Reading a Designed Binder One Mutation at a Time

The target is the DNA specificity domain of a bacterial type I restriction-modification protein, the family of subunits that tells such enzymes which DNA sequence to recognize. The binder is a minibinder of 71 residues, built from four helices. Structures and changes in binding alike are computed here, not measured, so whether any of these designs really binds is unknown.

Target sequence: MGGKPFSNLCSIKHGFAFDGEFFSNEGKYVLLTPGNFYEDGGYRDRGDKQKYYSGEIPKDYILNCGDLLLAMTEQAAGLLGSPILVPESDKFLHNQRLGLVRKKPGVSWTTEFFFHVFNTQPVRKAIHANAAGAKVRHTSPTKIGEVVFHFPTSLLEQQRIVGCLNTLDDLITVQTKKLETLKAHKKGLMQQLFPSIEVVEA
Starting binder sequence: QEEEESEWEEEDFFKELLKFFRKQGENVEKLFKLTKSELEFLIQIIKTNNKYINIFLKLFPNSPYLYTYLR

The two are predicted to dock like this:
Amino acid sequence: MGGKPFSNLCSIKHGFAFDGEFFSNEGKYVLLTPGNFYEDGGYRDRGDKQKYYSGEIPKDYILNCGDLLLAMTEQAAGLLGSPILVPESDKFLHNQRLGLVRKKPGVSWTTEFFFHVFNTQPVRKAIHANAAGAKVRHTSPTKIGEVVFHFPTSLLEQQRIVGCLNTLDDLITVQTKKLETLKAHKKGLMQQLFPSIEVVEA
Amino acid sequence: QEEEESEWEEEDFFKELLKFFRKQGENVEKLFKLTKSELEFLIQIIKTNNKYINIFLKLFPNSPYLYTYLR
Repeated sequence: MGGKPFSNLCSIKHGFAFDGEFFSNEGKYVLLTPGNFYEDGGYRDRGDKQKYYSGEIPKDYILNCGDLLLAMTEQAAGLLGSPILVPESDKFLHNQRLGLVRKKPGVSWTTEFFFHVFNTQPVRKAIHANAAGAKVRHTSPTKIGEVVFHFPTSLLEQQRIVGCLNTLDDLITVQTKKLETLKAHKKGLMQQLFPSIEVVEA
Repeated sequence: QEEEESEWEEEDFFKELLKFFRKQGENVEKLFKLTKSELEFLIQIIKTNNKYINIFLKLFPNSPYLYTYLR
């Protein structure tokens, strides 16, 4: 089966235009922005810089765990089309700069698998190439829908691939933490051996 | 041809993945259960995703197989 445009497989819902008067630095409901998206994909917790919303919330714009969102705008290169999976239900709000990827009836794919598909370089480059705007780049459901990509259509194949990727992600996370720990240990040892000279990280 | 070179490179990359998993003590049976087409697609995702490329470069800076796949 050849490549298909994403418009045959999914629709993309626009977010809600939340009123800036009710933006807050605290609260129950997180107001997602493109700043919550890593360039390499995945949810970025903003910590003390996280936006919240204290106004009235339309229920259709409260997100569920595992919902797949795409960044629809960027002010810096590389963020456009970045995907996230929403971390938990009843906490995250679907803001207007974010596209919610929804499955069309009768098609077989999972949001976990499509997260990885949207995060591949060919798909990200195609989205960026079709983008509009000079200073603040943006895309649209129509432009994303025109992207063609080849992928396995069996849910079982998708599940096996995702399982391997999840295992690899876990291993990479463990190895990254080990490396950071070793670097911190090396820096501490150098400071003990040469207390009058600060250790420069390589 | 490109197909033969790509298939050779994919087999070498698969061996590096198996070695990496075995060093970490993880169950590698998931990789052995993949069909050829599933493995090819998995490798395509890994090779074209900056998250995995960047992490592999940090963990294995002198691996000749990573250099081949990254160009």

The site on the target is mostly helical. One long helix offers an oily strip, including Leu165, Leu168, Leu171 and Ile172, edged by polar and charged residues such as Arg160, Asp169 and Gln175. Beside it, Phe113, Phe149, Phe151, Pro152 and Ile161 form a second greasy patch, and a loop carries the acidic pair Glu39 and Asp40. The starting design is the first incumbent, and each variant is compared with the incumbent of its moment.

Problem: Tyr52 sits on the binder's fourth helix. What does arginine in place of Tyr52 do?

Solution: The variant is predicted to bind worse, so the incumbent stays. Tyr52 packs against the target's Leu165, Leu168, Asp169 and Ile172 and hydrogen-bonds to Asp169. The model cannot place Arg52 with confidence. A likely reason is that a charged chain suits this oily strip less well than an aromatic ring, even with an acid nearby.

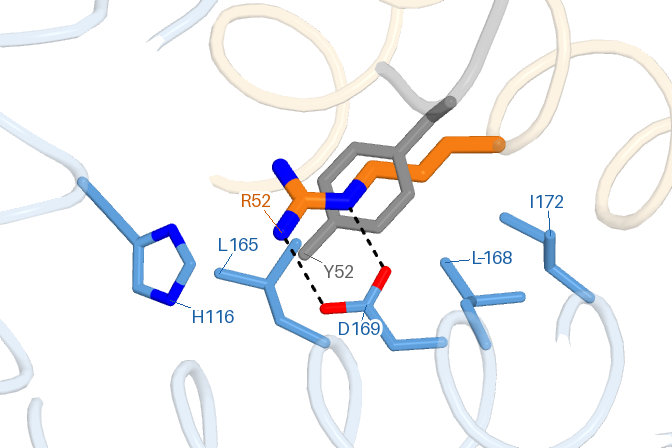
Arginine in place of Tyr52 (old side chain gray, new one orange), near the target's Leu165, Leu168, Asp169 and Ile172 (blue). Throughout, dashed lines are the polar contacts of just the one model drawn; a bond that most other predictions lack is treated as absent in the text.

Problem: Two mutations come together: glutamate in place of Gln24 on the first helix, and glutamate in place of Leu42 on the third. How does the pair fare?

Solution: The calculation disfavors it strongly, and neither mutation is kept. Gln24 packs on the target's Leu171 and Gln175 and hydrogen-bonds to Gln175, while Leu42 packs on Cys164 and Leu165. Neither glutamate has a trustworthy position in the model. Negative charge is probably costly where Leu42 meets a greasy surface, but the pair cannot be split into separate effects.

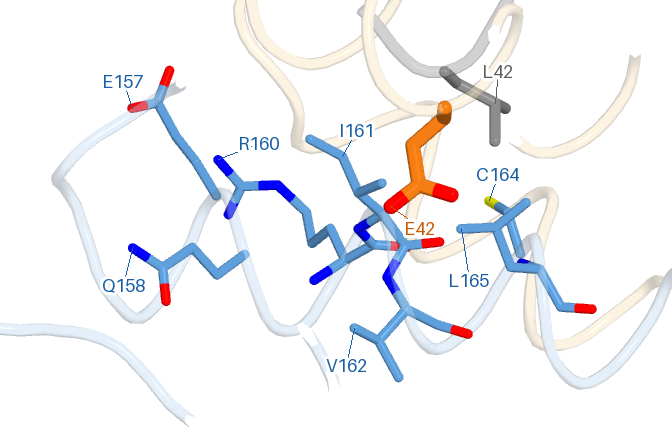
Glutamate in place of Leu42, laid onto the earlier design's pose, with the target's Arg160, Ile161, Cys164 and Leu165.

Problem: Methionine in place of Phe21, on the first helix, arrives with arginine in place of Asn54, on the fourth. Does this variant change the prediction?

Solution: Hardly at all: it is computed to be about neutral, and the incumbent stays. Phe21 packs on the target's Leu168 and Leu171, whereas Met21 keeps only Leu171. Asn54 has just a glancing contact with Asp40, and Arg54 forms a salt bridge with it. The new charge pair may offset the lost oily contact, though nothing here tests that.

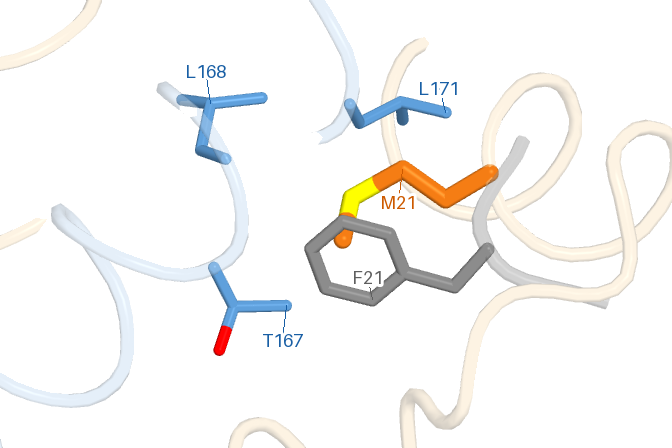
Methionine in place of Phe21, near the target's Thr167, Leu168 and Leu171.

Problem: On the third helix, aspartate replaces Glu38 and lysine replaces Phe41. What becomes of binding?

Solution: This pair is predicted to weaken binding greatly, and the incumbent stands. Glu38 makes a salt bridge with the target's Arg160, despite lying close to the like-charged Glu157. Phe41 fills the greasy patch of Phe113, Phe149, Phe151, Pro152 and Ile161. Neither replacement is placed reliably. Lysine's charge is likely a poor match for that patch, but the share owed to aspartate is unknown.

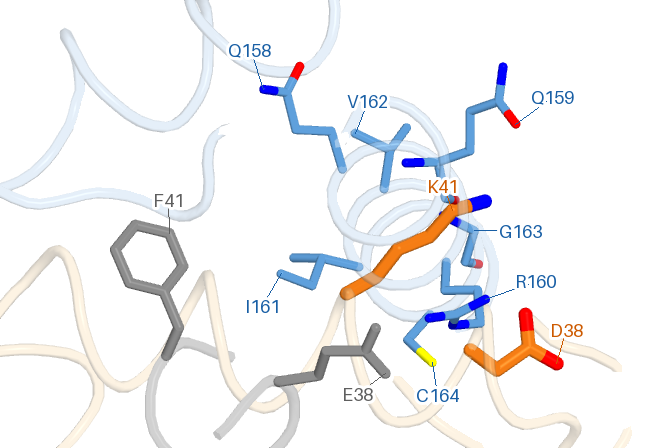
Lysine in place of Phe41 and aspartate in place of Glu38, laid onto the earlier design's pose, with the target's Arg160, Ile161 and Cys164.

Problem: Phe21 is exchanged again, this time for leucine, together with asparagine in place of Lys33 on the second helix. Is this combination any different?

Solution: No clear change is predicted, and neither mutation is carried forward. Leu21, like methionine before it, keeps the target's Leu171 but not Leu168. Lys33 only grazes Arg160, while Asn33 reaches it with a hydrogen bond from its backbone, and the binder's Glu26 gains a hydrogen bond to Gln175. These small gains may balance the smaller side chain at position 21.

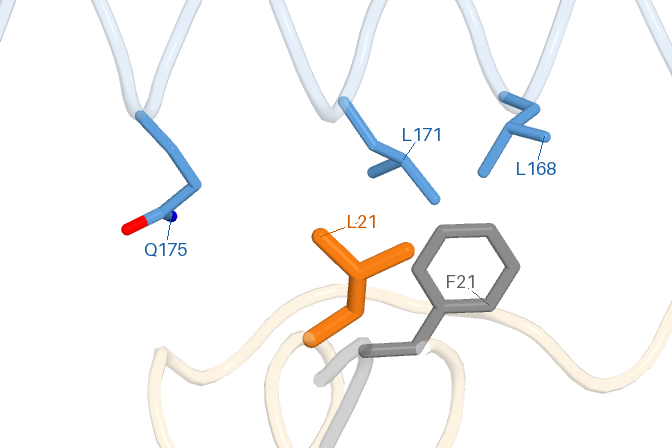
Leucine in place of Phe21, with the old binder laid onto the new pose, near the target's Leu168, Leu171 and Gln175.

Problem: Methionine in place of Leu17, on the first helix, is paired with histidine in place of Tyr52. Can histidine serve at position 52?

Solution: The variant is computed to be unfavorable, and the incumbent remains. Leu17 packs on the target's Leu168, and Tyr52 has the broad contacts already described. Both new side chains lack a confident placement. Histidine is smaller and more polar than tyrosine, which may suit the oily strip less, but the methionine could also contribute.

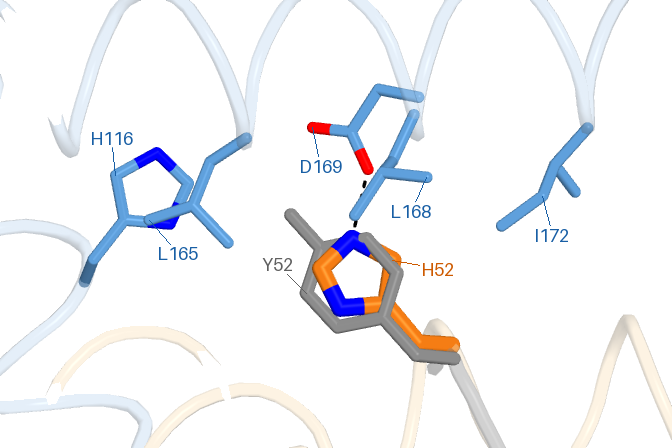
Histidine in place of Tyr52, near the target's His116, Leu165, Leu168, Asp169 and Ile172.

Problem: Lys51 begins the fourth helix. What does arginine in place of Lys51 achieve, with the positive charge kept?

Solution: It is predicted to strengthen binding, and this variant becomes the new incumbent. Lys51 forms a salt bridge with the target's Asp169; Arg51 is modelled packing against Asp40 instead. Arginine's larger charged group may suit this acidic neighborhood, though the swap of one contact for another does not fully account for the gain.

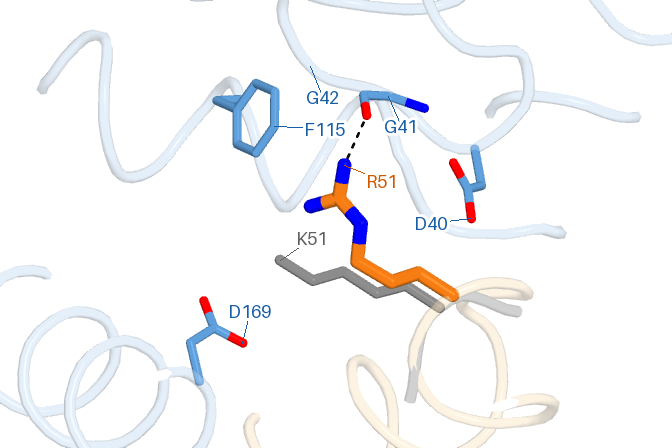
Arginine in place of Lys51, near the target's Asp40, Phe115 and Asp169.

Problem: Val28 lies in the loop between the first two helices. What follows from isoleucine in place of Val28, a gain of one carbon?

Solution: The prediction is worse binding, so arginine stays at 51 and valine at 28. Val28 touches the target's Leu171 only lightly, and Ile28 holds no steady contact at all. So slight a loss does not really explain the result.

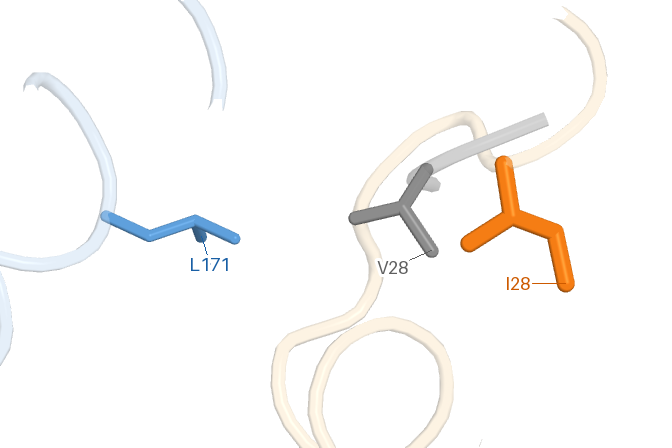
Isoleucine in place of Val28, near the target's Leu171.

Problem: Two leucines become aromatic together: phenylalanine in place of Leu31 on the second helix, and phenylalanine in place of Leu42 on the third. Does the added bulk fit?

Solution: The calculation favors this variant, and both mutations join the incumbent. Leu31 packs on the target's Cys164 alone; Phe31 also reaches Thr167, Leu168 and Leu171. Phe42 keeps Cys164 and Leu165 but gives up Ile161, and elsewhere Gln24 loses Gln175 and Phe56 loses Leu168. Broader oily contact at position 31 is a plausible reason, but the two mutations are not tested apart.

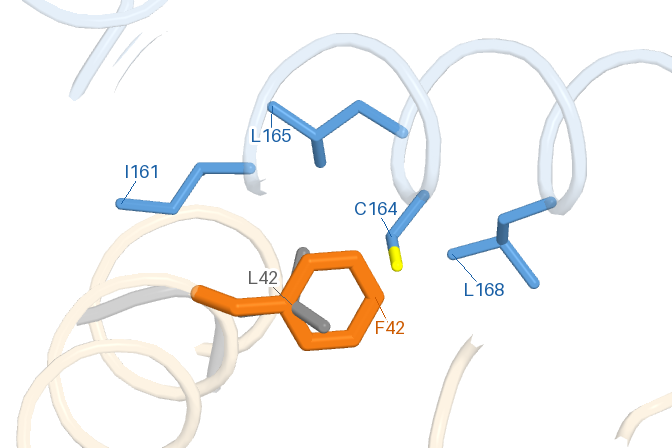
Phenylalanine in place of Leu42, near the target's Ile161, Cys164, Leu165 and Leu168.

Problem: If aromatic rings can fit this surface, what about a bigger one, tryptophan in place of Phe41?

Solution: Binding is predicted to be worse, and Phe41 is retained. Trp41 still packs on the target's Phe149, Phe151 and Pro152 and adds His150, but it loses Phe113 and Ile161. The patch probably has limited room for the larger ring.

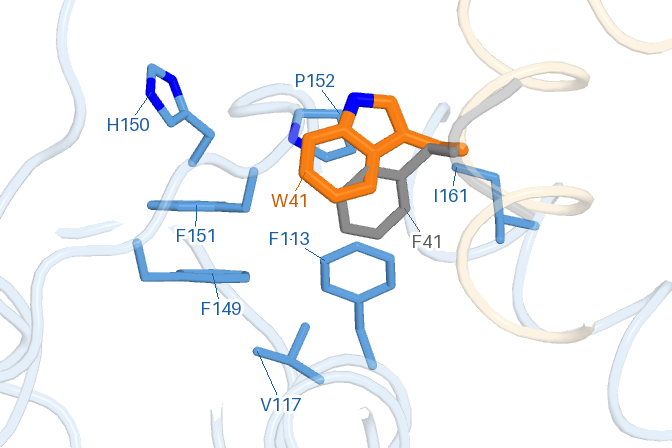
Tryptophan in place of Phe41, near the target's Phe113, Phe149, His150, Phe151, Pro152 and Ile161.

Problem: On the fourth helix, phenylalanine replaces Tyr52 while histidine replaces Phe56. How much does tyrosine's hydroxyl matter?

Solution: The variant is disfavored by the calculation, and neither mutation is kept. Phe52 still packs on the target's Leu168, Asp169 and Ile172, but it lacks the hydrogen bond to Asp169 and the contact with Leu165. Phe56 packs on Ile172, and His56 has no lasting contact. Losing the hydroxyl is a reasonable suspect, yet the histidine clouds the answer.

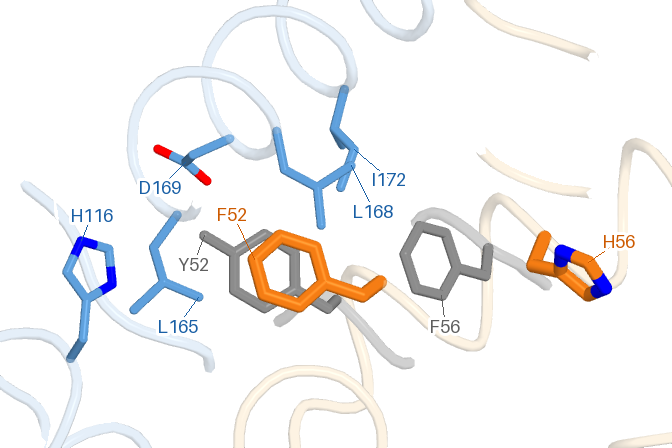
Phenylalanine in place of Tyr52 and histidine in place of Phe56, near the target's Leu165, Leu168, Asp169 and Ile172.

Problem: Glutamate in place of Gln24 returns, now alongside phenylalanine in place of Leu34, in the loop before the third helix. What does this partner change?

Solution: Much weaker binding is predicted, and the incumbent holds. Yet Glu24 packs on the target's Gln175, and Phe34 keeps the contacts of Leu34 with Arg160 and Cys164. Phe31 does lose Leu168 and Leu171, but the contacts give no convincing reason for so large a drop. Glutamate at 24 has now appeared in two strongly disfavored variants, which makes it suspect rather than proven guilty.

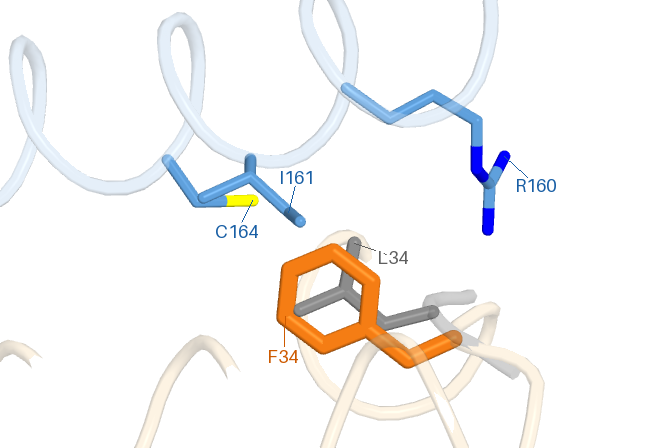
Phenylalanine in place of Leu34, near the target's Arg160, Ile161 and Cys164.

Problem: Asn49 sits in the loop just before the fourth helix. Does threonine in place of Asn49 matter?

Solution: It is computed to make no real difference, and it is not carried forward. Asn49 lightly touches the target's Asp40 and Asn119; Thr49 lightly touches Asn119 and Thr120. A residue at the rim probably has little to gain or lose. Phe31 again loses Leu168 and Leu171 in this model, so that shift alone need not signal weaker binding.

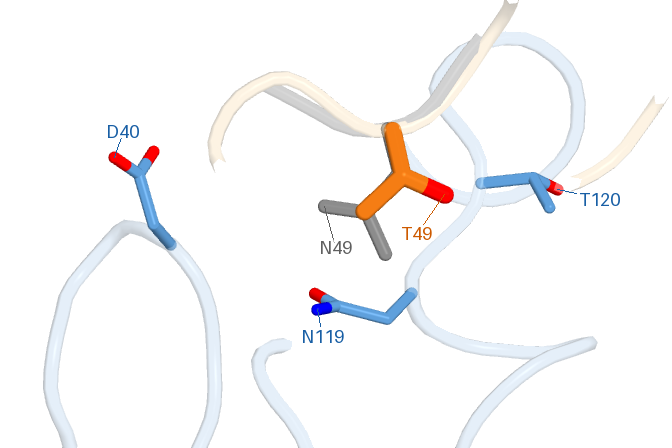
Threonine in place of Asn49, near the target's Asp40, Asn119 and Thr120.

Problem: Methionine in place of Gln1, at the chain's start, comes with lysine in place of Asn50 on the fourth helix. What does the pair do?

Solution: The pair is predicted to strengthen binding, and both mutations enter the incumbent. Residue 1 has no steady contact with the target before or after. Asn50 packs on and hydrogen-bonds to the target's Gln121, whereas Lys50 forms a salt bridge with Glu39. Opposite charges offer a sensible explanation, but this variant alone cannot assign the credit.

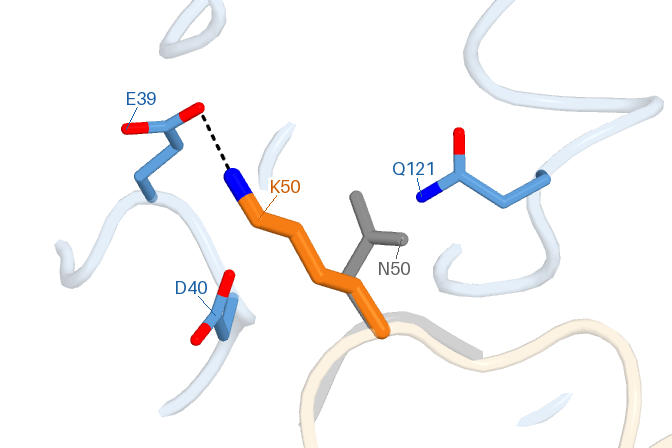
Lysine in place of Asn50, near the target's Glu39, Asp40 and Gln121.

Problem: Lysine replaces Trp8 on the first helix, and leucine replaces Ile55 on the fourth. Is the variant an improvement?

Solution: It is predicted to bind worse, so the incumbent stays. Position 8 has no steady target contact with either residue, and both Ile55 and Leu55 pack on the target's Ile172. The interface contacts leave this result unexplained.

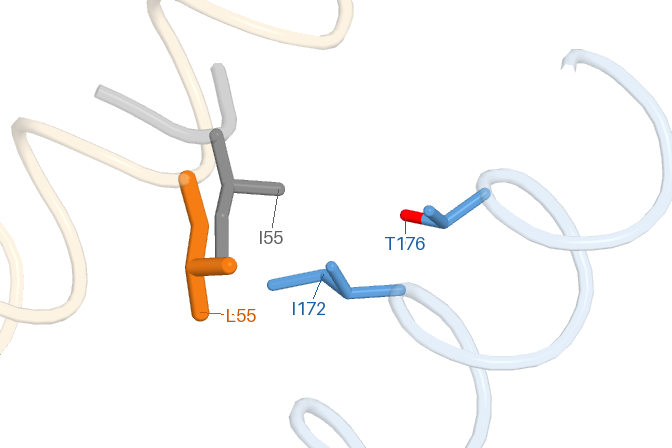
Leucine in place of Ile55, near the target's Ile172 and Thr176.

Problem: Suppose asparagine goes back in place of Lys50, with Met1 left as it is. What does that reveal?

Solution: Binding is predicted to weaken, and Lys50 stays. Asn50 regains its packing and hydrogen bond with the target's Gln121 but loses the salt bridge with Glu39, and Tyr52 loses Leu165. This isolates position 50: lysine is favored there, probably for its charge, while the value of Met1 remains untested.

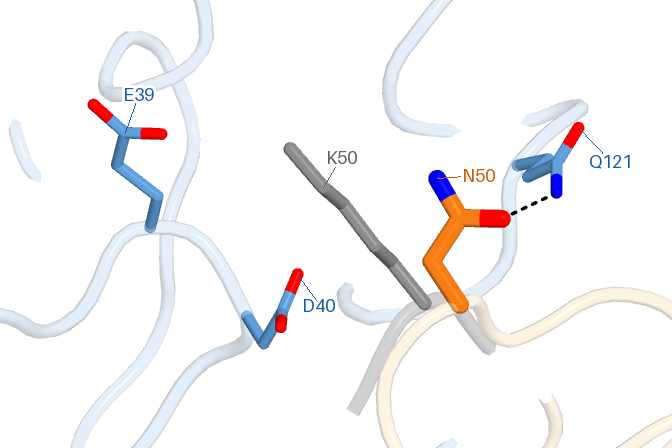
Asparagine in place of Lys50, near the target's Glu39, Asp40 and Gln121.

The best design overall is therefore the incumbent holding Met1, Phe31, Phe42, Lys50 and Arg51, and it is predicted to bind far better than the starting design.

Final binder sequence: MEEEESEWEEEDFFKELLKFFRKQGENVEKFFKLTKSELEFFIQIIKTNKRYINIFLKLFPNSPYLYTYLR

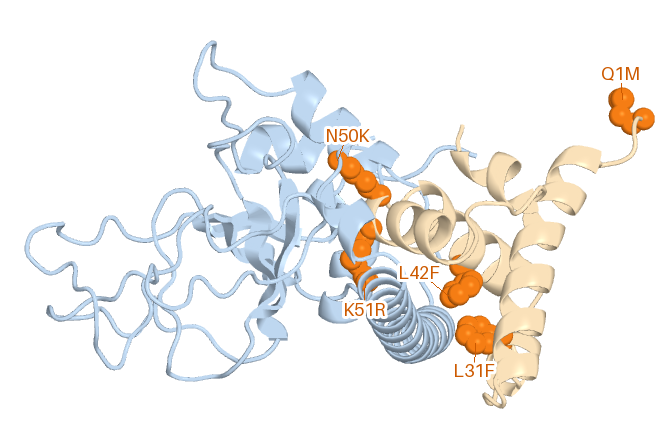
The whole final complex, with the target pale blue, the binder pale orange, and the side chains that differ from the start as orange spheres.

What does this target want from a binder? The predictions favor oily and aromatic side chains along the long helix and the neighboring patch. Phe41 suits that patch, where tryptophan is disfavored and lysine appears only in a strongly disfavored pair. Phenylalanines at 31 and 42 are favored together, their separate shares unknown. Tyr52 looks best as tyrosine: arginine alone is worse, and histidine and phenylalanine are worse in company. Position 21 seems more forgiving, since methionine and leucine are each about neutral within a pair.

Near the target's acids, the predictions favor positive charge: arginine at 51, and lysine at 50 facing Glu39. Glu38, paired with Arg160, is worth keeping, though its replacement is tested only alongside lysine at 41. The things to avoid are charge pushed into the oily surface, extra bulk at position 41, and, more tentatively, glutamate at 24. Val28 is also best left alone, even though its contacts do not say why.